# Binder edits on the helical face of CMJ40_04530

The binder covered a largely helical surface of CMJ40_04530, a nucleoid-associated protein from a Phycisphaerae bacterium. This surface is rich in methionine and leucine, with polar and charged residues along its margins.

Target sequence: MMFDGLKNMAGMASMMKDLPKMQARLEQMKQELSSIRVEAETGGGAVRVIATGDMNVESVKIDPAMMASLVNADSPDDHRMAEELVAGAVRAAMERAREAAKTHLSNAASEMGLPIPPGGLLGP

Starting binder, a 79-residue minibinder: GDDDDDDDEELIKRAIKVVKEIFELYEKYGPDSLKGALYALIKAFIRFVLNEIKKNGPTPELRAALRILLKYYLTVKNN

Here is the predicted structure of the unmutated complex.
């Protein structure tokens, strides 16, 4: 009856006091994503890509002997094949990075201590 | 002089920043547990802002904060 809004406000006030901790944990979580590394390769290792959980490509390594063998001929098909190997490795690495980040965020969400009491402040 | 009103405005700014950052993570990676947490957090912050308006009257800062939070609420609700 009276102070239903005050109950909500008291919970909200407590949650607002926890905001700096949530911000710090959120920043830490974003740093953790940048430390996740995944790898993909194509062409049996001819192209290897490392990507990070914050969806950046950290490195691309192309086997010099394989590239020389594929691209030293007068064939446009060899260039297209090399480009396809690179694109494929990047695409695979980025998908793996996304899945690893998604898993990490799912686990971390329960740890963030988000101020959402079931049925309390937010009720129905 | 300084008072609790400055602290409340800073807290509201922090709340909006947290919502924005969690929304960006949800938008990029999509876990359902993050969506649920974000939605509930936005609702709580909206109620806090509405209460401040009831107590102290609407200021341009409180109106802007409410507008921003409502936009996030509708965006998350419709995803």
């Amino acid at each position: 009856m009276m102070f239903d809004g005050l109950k909500n406000m008291a919970g909200m006030a407590s949650m607002m006091k926890d905001l700096p901790k949530m911000q710090a944990r959120l920043e830490q979580m974003k740093q953790e994503l940048s430390s996740i590394r995944v790898e993909a390769e194509t062409g049996g290792g001819a192209v290897r890509v490392i990507a990070t959980g914050d969806m950046n490509v950290e490195s691309v390594k192309i086997d010099p002997a394989m590239m020389a063998s594929l691209v030293n001929a007068d064939s446009p098909d060899d260039h297209r094949m090399a480009e396809e190997l690179v694109a494929g490795a990047v695409r695979a690495a980025m998908e793996r990075a996304r899945e690893a980040a998604k898993t990490h965020l799912s686990n971390a969400a329960s740890e963030m201590g988000l101020p959402i009491p079931p049925g309390g402040l937010l009720g129905p | 002089g300084d008072d609790d009103d400055d602290d409340d405005e800073e807290l509201i700014k922090r709340a909006i920043k947290v919502v924005k950052e969690i929304f960006e993570l949800y938008e990029k990676y999509g876990p359902d547990s993050l969506k649920g947490a974000l939605y509930a957090l936005i609702k709580a912050f909206i109620r806090f802002v509405l209460n401040e308006i009831k107590k102290n009257g609407p200021t341009p800062e409180l109106r802007a904060a409410l507008r921003i939070l409502l936009k996030y609420y509708l965006t998350v609700k419709n995803n």

The binder's first helix ran from target Met16 past Leu26 to a pocket formed by Leu33, Met55, Ala101 and Leu105. Its second helix faced target Met9, Met12, Met15 and Leu114. All structures and outcomes here are computational predictions, and real binding may differ.

Each design was made by editing the working design, the best binder up to that point, and was compared with it.

## The hydrophobic face and the Met55 pocket

The first design combined E21M and F48M. Binder Glu21 had rested on target Leu26, near the like charge of Glu27, while binder Phe48 lay against Met12 and Met16. The pair was predicted to be harmless, without offering an advantage, and was not kept. Met21 touched both Leu26 and Glu27, but Met48 reached only Met16. Relief of charge repulsion may have offset the lost packing, or neither may have mattered much.

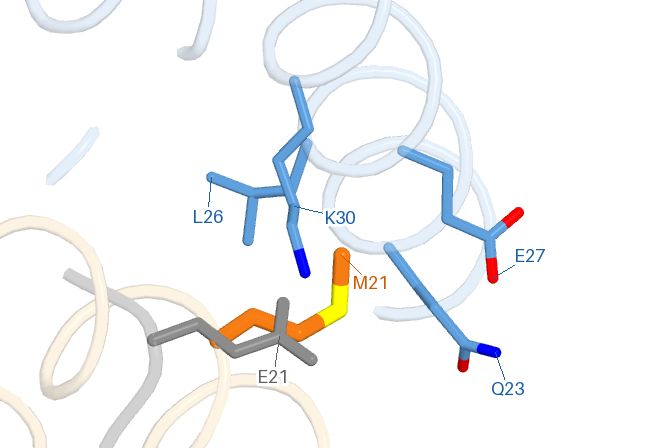
Binder edit E21M beside target Leu26 and Glu27, with the old side chain in gray, the new one in orange and target residues in blue. Throughout, dashed lines are the polar contacts of just the one model drawn; the text goes by what most predictions agree on, which may be fewer bonds.

L25M and L41F replaced binder leucines that contacted target Leu105 and Met15, respectively. This design underperformed in silico and was discarded. It had no reliable placement on the target, so new contacts could not be assigned. Both edits preserved hydrophobicity, which suggests that shape mattered at one or both sites.

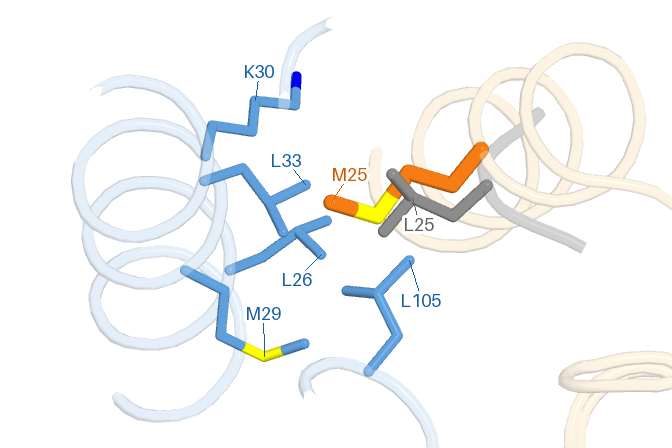
L25M among target Leu26, Lys30, Leu33 and Leu105.

Y29E was paired with A40Q. Binder Tyr29 had filled the pocket of target Leu33, Met55, Ala101 and Leu105 and hydrogen-bonded to the Gly53 backbone; binder Ala40 had no consistent partner. The edits were predicted to be harmful, and the binding geometry became uncertain. Replacing an aromatic ring with a charge in a hydrophobic pocket was the likelier cause, although it was not isolated.

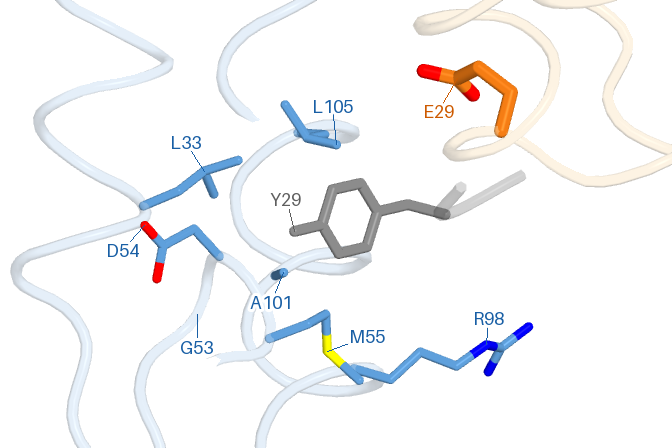
Y29E, overlaid on the earlier pose, near target Leu33, Gly53, Met55 and Leu105.

Another design changed the same tyrosine with Y29R and added I22N, at a binder isoleucine that lay against target Leu26. It underperformed the starting binder in silico, again without a dependable pose. Both edits put polar groups against nonpolar surface, where shedding water is costly, so either could have been responsible.

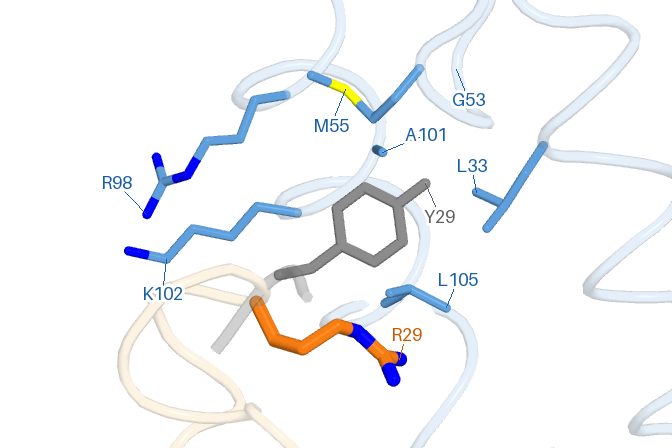
Y29R, superimposed on the earlier pose, near target Leu33, Met55, Arg98 and Leu105.

## The Leu19 and Gln23 patch and the second helix

R14H and K43W came next. Binder Arg14 had contacted target Leu19 and Gln23, hydrogen-bonding to the latter, whereas binder Lys43 had no regular contact. In silico performance was essentially unchanged, and the starting binder remained the working design. His14 lay on Leu19 and Pro20, Trp43 reached Pro118, and binder Asn51 lost target Met9. The hydrogen bond to Gln23 therefore seemed dispensable, or at least replaceable.

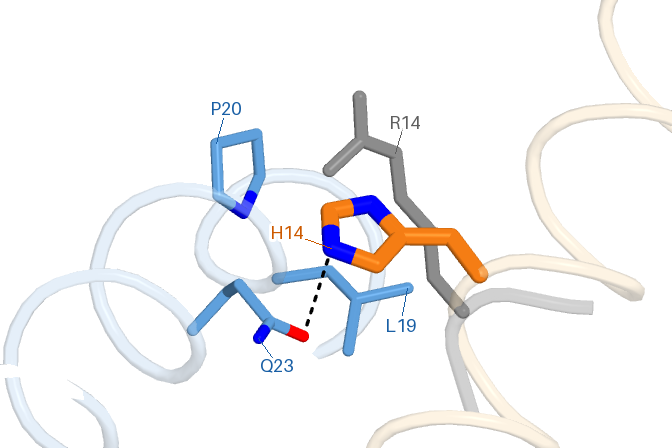
R14H beside target Leu19, Pro20 and Gln23.

R14L replaced the same arginine and was accompanied by S33E, at a binder serine that only grazed target Ser106 and Ala109. The combination outperformed the starting binder in silico and became the working design. Leu14 covered Leu19, Pro20 and Gln23, Glu33 hydrogen-bonded to Ser106, and binder Pro31 also gained contact with Ser106. Leucine plausibly suited the mostly nonpolar patch, while the longer glutamate could reach a hydroxyl partner. Their separate contributions were unknown.

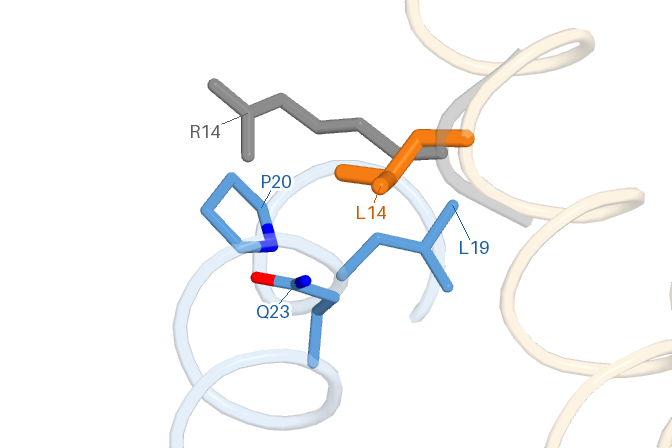
R14L beside target Leu19, Pro20 and Gln23.

L41F and A44L enlarged neighboring residues on the second helix. In the working design, binder Leu41 sat on target Met22 and Leu114, and binder Ala44 on Met15. The pair was predicted to be harmful and was dropped. Phe41 kept Met22 but exchanged Leu114 for Pro115, and Leu44 touched Met12 instead of Met15. Binder Ala15 and Pro31 also lost target Leu19 and Leu105, respectively, suggesting that the added bulk altered how the binder was seated.

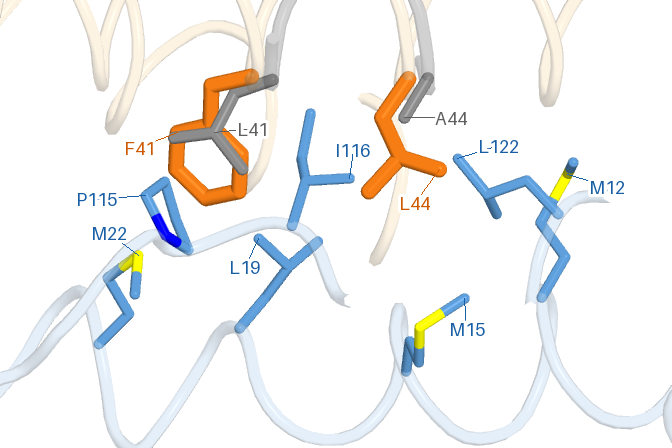
L41F and A44L among target Met12, Met15, Met22 and Pro115.

## The pocket and its rim

Y29L and L41V made two binder side chains smaller: the pocket tyrosine, which now also touched target Arg98, and the leucine on Met22 and Leu114. This design underperformed by a wide margin in silico and had no well-defined pose. Leucine lacks tyrosine's reach and its hydroxyl, and valine may have left a gap of its own. Hydrophobicity alone appeared insufficient at one or both positions.

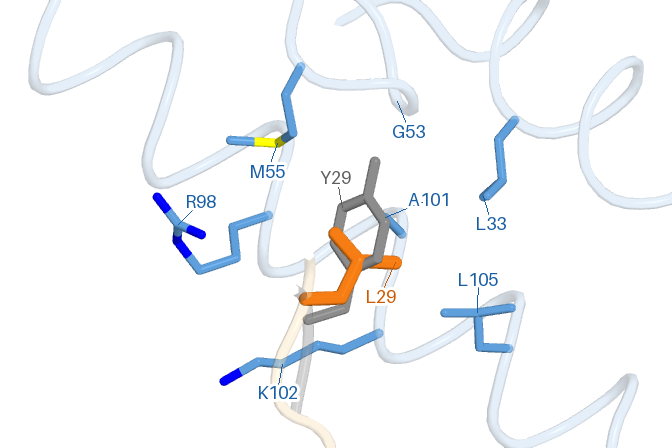
Y29L near target Leu33, Gly53, Met55 and Leu105.

L11M, K28D and P31D were introduced together. Binder Leu11 had touched target Met16; Lys28 had lain on Met55, with a backbone hydrogen bond to Arg98; and Pro31 had rested on Lys102, Leu105 and Ser106. The set was predicted to be harmful. Met11 added Leu19, but Asp28 had no steady partner and Asp31 merely brushed Lys102 and Ser106. Despite the positive charges nearby, the short aspartates probably sacrificed packing at the rim with little in return.

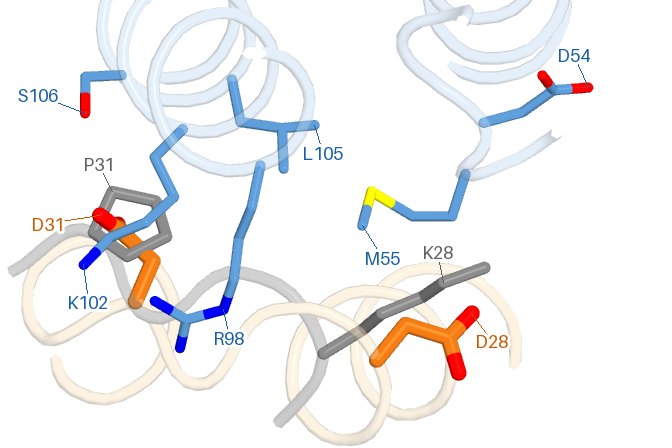
P31D and K28D near target Met55, Arg98, Lys102 and Ser106.

The next design carried L25V, K28R and A37P. Binder Leu25 had contacted target Lys30 and Leu105, Lys28 had met Met55 and Arg98, and Ala37 had touched Leu114. It was predicted to be strongly harmful. Val25 kept its partners, Arg28 traded its own for a hydrogen bond to the Asp54 backbone, and Pro37 added Ile116. Binder Ala15, Pro31 and Leu34 each lost a target contact. Proline lacks the amide hydrogen used in helical bonding and may have distorted the second helix, although the other edits could have contributed.

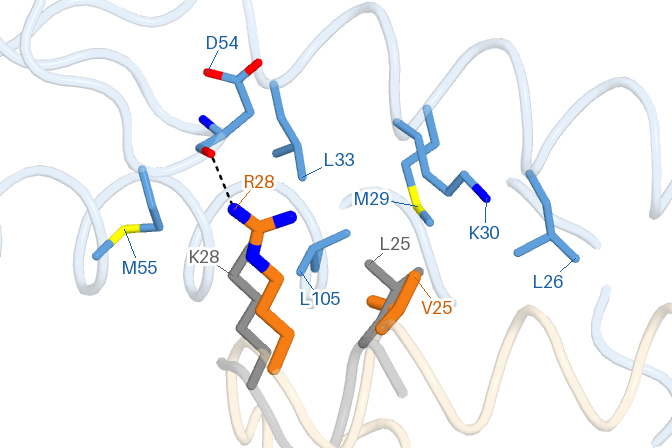
L25V and K28R near target Lys30, Asp54, Met55 and Leu105.

## The charged edge at Glu27 and Lys30

E21H was combined with L34Y. In the working design, binder Glu21 lay near target Glu27 but also formed a salt bridge with Lys30, and binder Leu34 touched Leu105. The design underperformed severely in silico, and its position on the target was unresolved. Loss of the salt bridge or crowding by the tyrosine ring was possible, but no contacts were available to distinguish them.

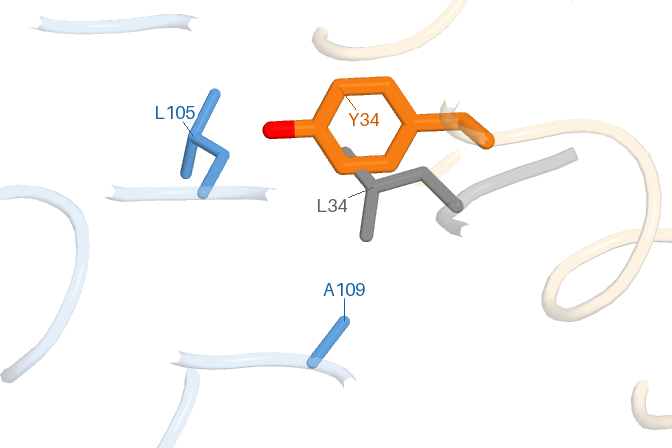
L34Y, overlaid on the earlier pose, beside target Leu105 and Ala109.

E21R reversed the charge of that glutamate, while A40Y enlarged a binder alanine with no steady partner. The predicted harm was large, and no trustworthy pose emerged. Arginine might have complemented target Glu27, but it would also have faced the positive Lys30. The bulk of Tyr40 offered another explanation. The working design remained as it was.

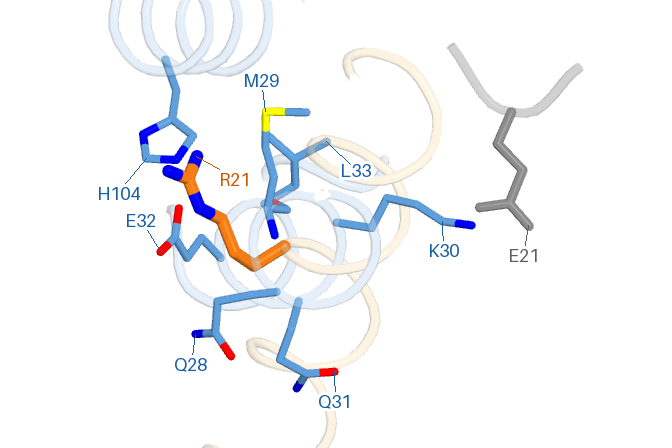
E21R, superimposed on the earlier pose, near target Met29, Lys30 and Leu33.

## The methionine-rich surface

A44I and R47A altered adjacent turns of the second helix. Binder Ala44 had touched target Met15, and binder Arg47 had only skimmed Met12 and Pro124. These edits were predicted to be helpful, and both entered the working design. Ile44 spanned Met12 and Met15, while Ala47 remained marginal and binder Phe45 lost Met15. Unlike the earlier Leu44, isoleucine kept Met15 while adding Met12, perhaps because it branches closer to the backbone. Removing a little-used charge may also have helped, and the accompanying edits differed, so isoleucine could not be credited alone.

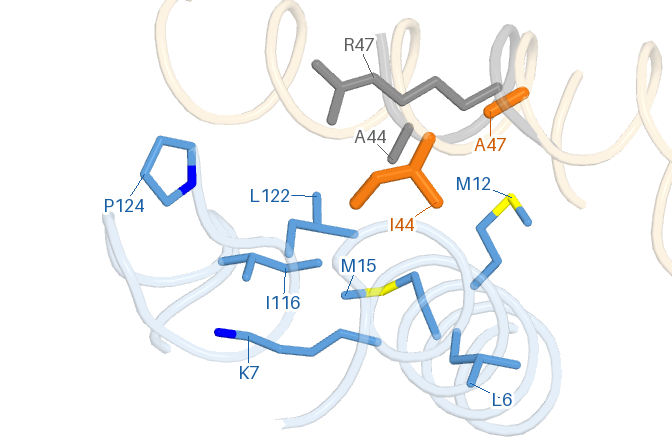
A44I and R47A near target Met12, Met15, Leu122 and Pro124.

V18I, P31V and A37F followed. Binder Val18 had contacted target Met22, Gln23 and Leu26; Pro31 had lain on Lys102, Leu105 and Ser106; and Ala37 had touched Leu114. The design outperformed its parent in silico, and all three edits were carried forward. Ile18 added Leu19, Val31 kept the proline's partners, and Phe37 reached Met22 and Met112 as well as Leu114. Binder Lys43 and Ile44 gained target Leu122 and Leu121, respectively, although binder Leu25 lost Leu105. Broader coverage of nonpolar surface was the likely reason for the gain.

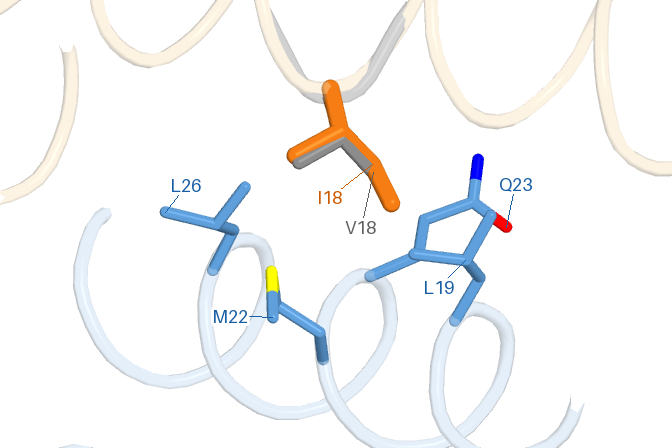
V18I among target Leu19, Met22, Gln23 and Leu26.

## The pocket and the length of the first helix

Y29M and F48I replaced two binder aromatics: the tyrosine that filled the pocket and bonded to target Gly53, and the phenylalanine on Met12 and Met16. The design fell far short of the working design in silico. Ile48 kept both partners, but Met29 retained only Met55 and lost the hydrogen bond. Nearby, binder Lys28 lost its bond to target Arg98, and Val31 and Glu33 lost packing against Ser106. This pattern implicated the tyrosine's removal.

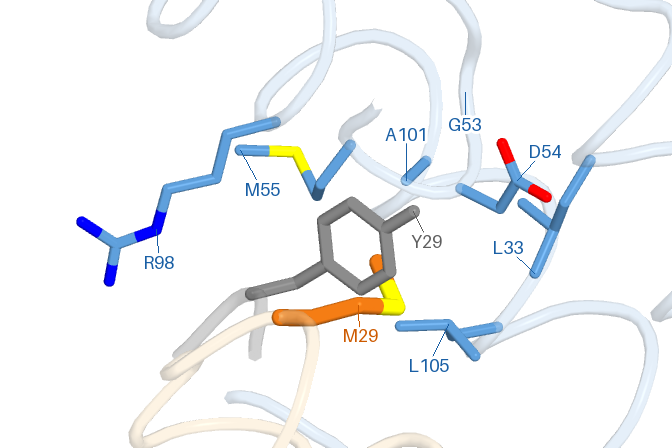
Y29M near target Leu33, Gly53, Met55 and Leu105.

L14M, K28A and E52G were then combined. Binder Leu14 had covered target Leu19, Pro20 and Gln23; Lys28 had engaged Met55, Arg98 and the Asp54 backbone; and Glu52 had no steady partner. The set was predicted to be harmless but no better, and was not adopted. The pose shifted, Met14 lost Gln23, Ala28 kept only the backbone hydrogen bond to Arg98, and contacts with target Leu121 and Leu122 lapsed. The lysine side chain was apparently not essential.

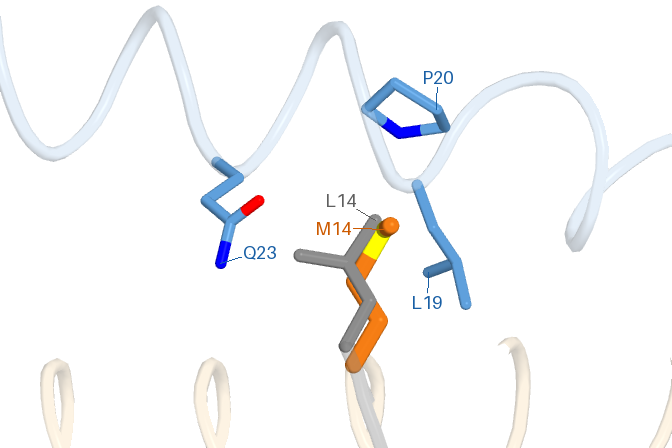
L14M beside target Leu19, Pro20 and Gln23.

L14Y and I18V changed two binder residues that shared target Leu19 and Gln23, the second by restoring the original valine. The design markedly underperformed in silico. Tyr14 touched only Leu19 and Pro20, and Val18 lost Leu19; new contacts elsewhere with target Phe3 and Met9 did not compensate. Methionine at position 14 had also missed Gln23, and valine had served in earlier working designs, so the contacts did not explain the size of the decline.

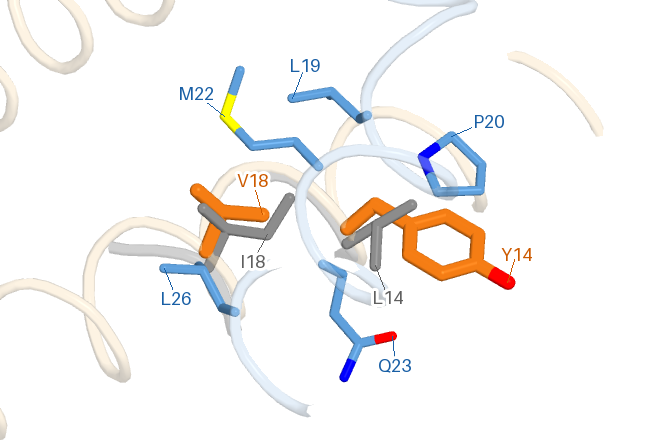
I18V and L14Y among target Leu19, Pro20, Met22, Gln23 and Leu26.

A15V, E21M and F48I were applied to the same working design. Binder Ala15 had grazed target Met16 and Leu19, Glu21 had sat near Glu27, and Phe48 had covered Met12 and Met16. The edits were predicted to be harmless, with no gain, and were not retained. Val15 barely reached Leu19, Met21 lay on Leu26 and Glu27, and Ile48 kept both methionines, while contacts with target Leu121 and Leu122 were lost. The tolerance of F48I here further implicated Y29M in the earlier decline.

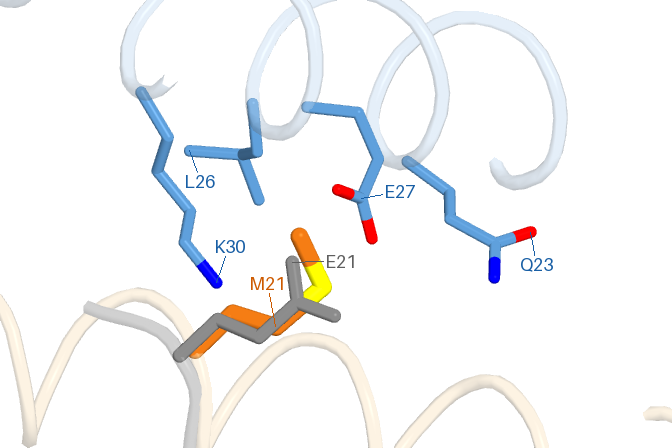
E21M among target Gln23, Leu26, Glu27 and Lys30.

## What the target asks of a binder

The best design carried R14L, V18I, P31V, S33E, A37F, A44I and R47A. It far outperformed the starting binder in silico, and its interface was predicted with confidence.

Final binder: GDDDDDDDEELIKLAIKIVKEIFELYEKYGVDELKGFLYALIKIFIAFVLNEIKKNGPTPELRAALRILLKYYLTVKNN

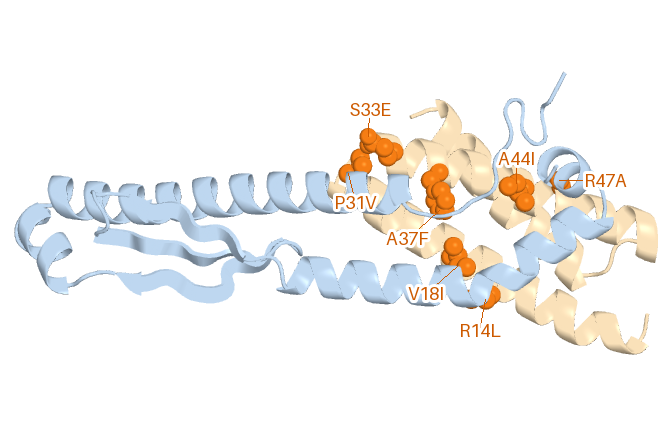
The final complex, with the target in pale blue, the binder in pale orange and side chains that differ from the start as orange spheres.

The predictions favored keeping binder Tyr29, with its ring in the pocket of target Leu33, Met55, Ala101 and Leu105 and its hydrogen bond to the Gly53 backbone. Every design that replaced it underperformed, although each also carried another edit.

Elsewhere they favored broad nonpolar coverage. On the first helix, binder Leu14, Ile18 and Ile22 covered the target from Leu19 to Leu26, with Leu25 against Lys30. On the second, Phe37 and Leu41 met target Met22 and Leu114, while Ile44, Phe45 and Phe48 covered the Met12 to Leu19 stretch. At the rim, binder Val31 supplied packing and Glu33 a hydrogen bond to target Ser106. Methionine at binder position 21, alanine at 28 and methionine or isoleucine at 48 appeared to be tolerated.

The predictions disfavored designs with polar replacements at binder positions 22 or 29, aspartates at 28 and 31, proline at 37, histidine or arginine at 21, tyrosine at 14, 34 or 40, or substitutions for Leu25 or Leu41. Because all edits were made in combination, these cautions applied most firmly to the combinations tested.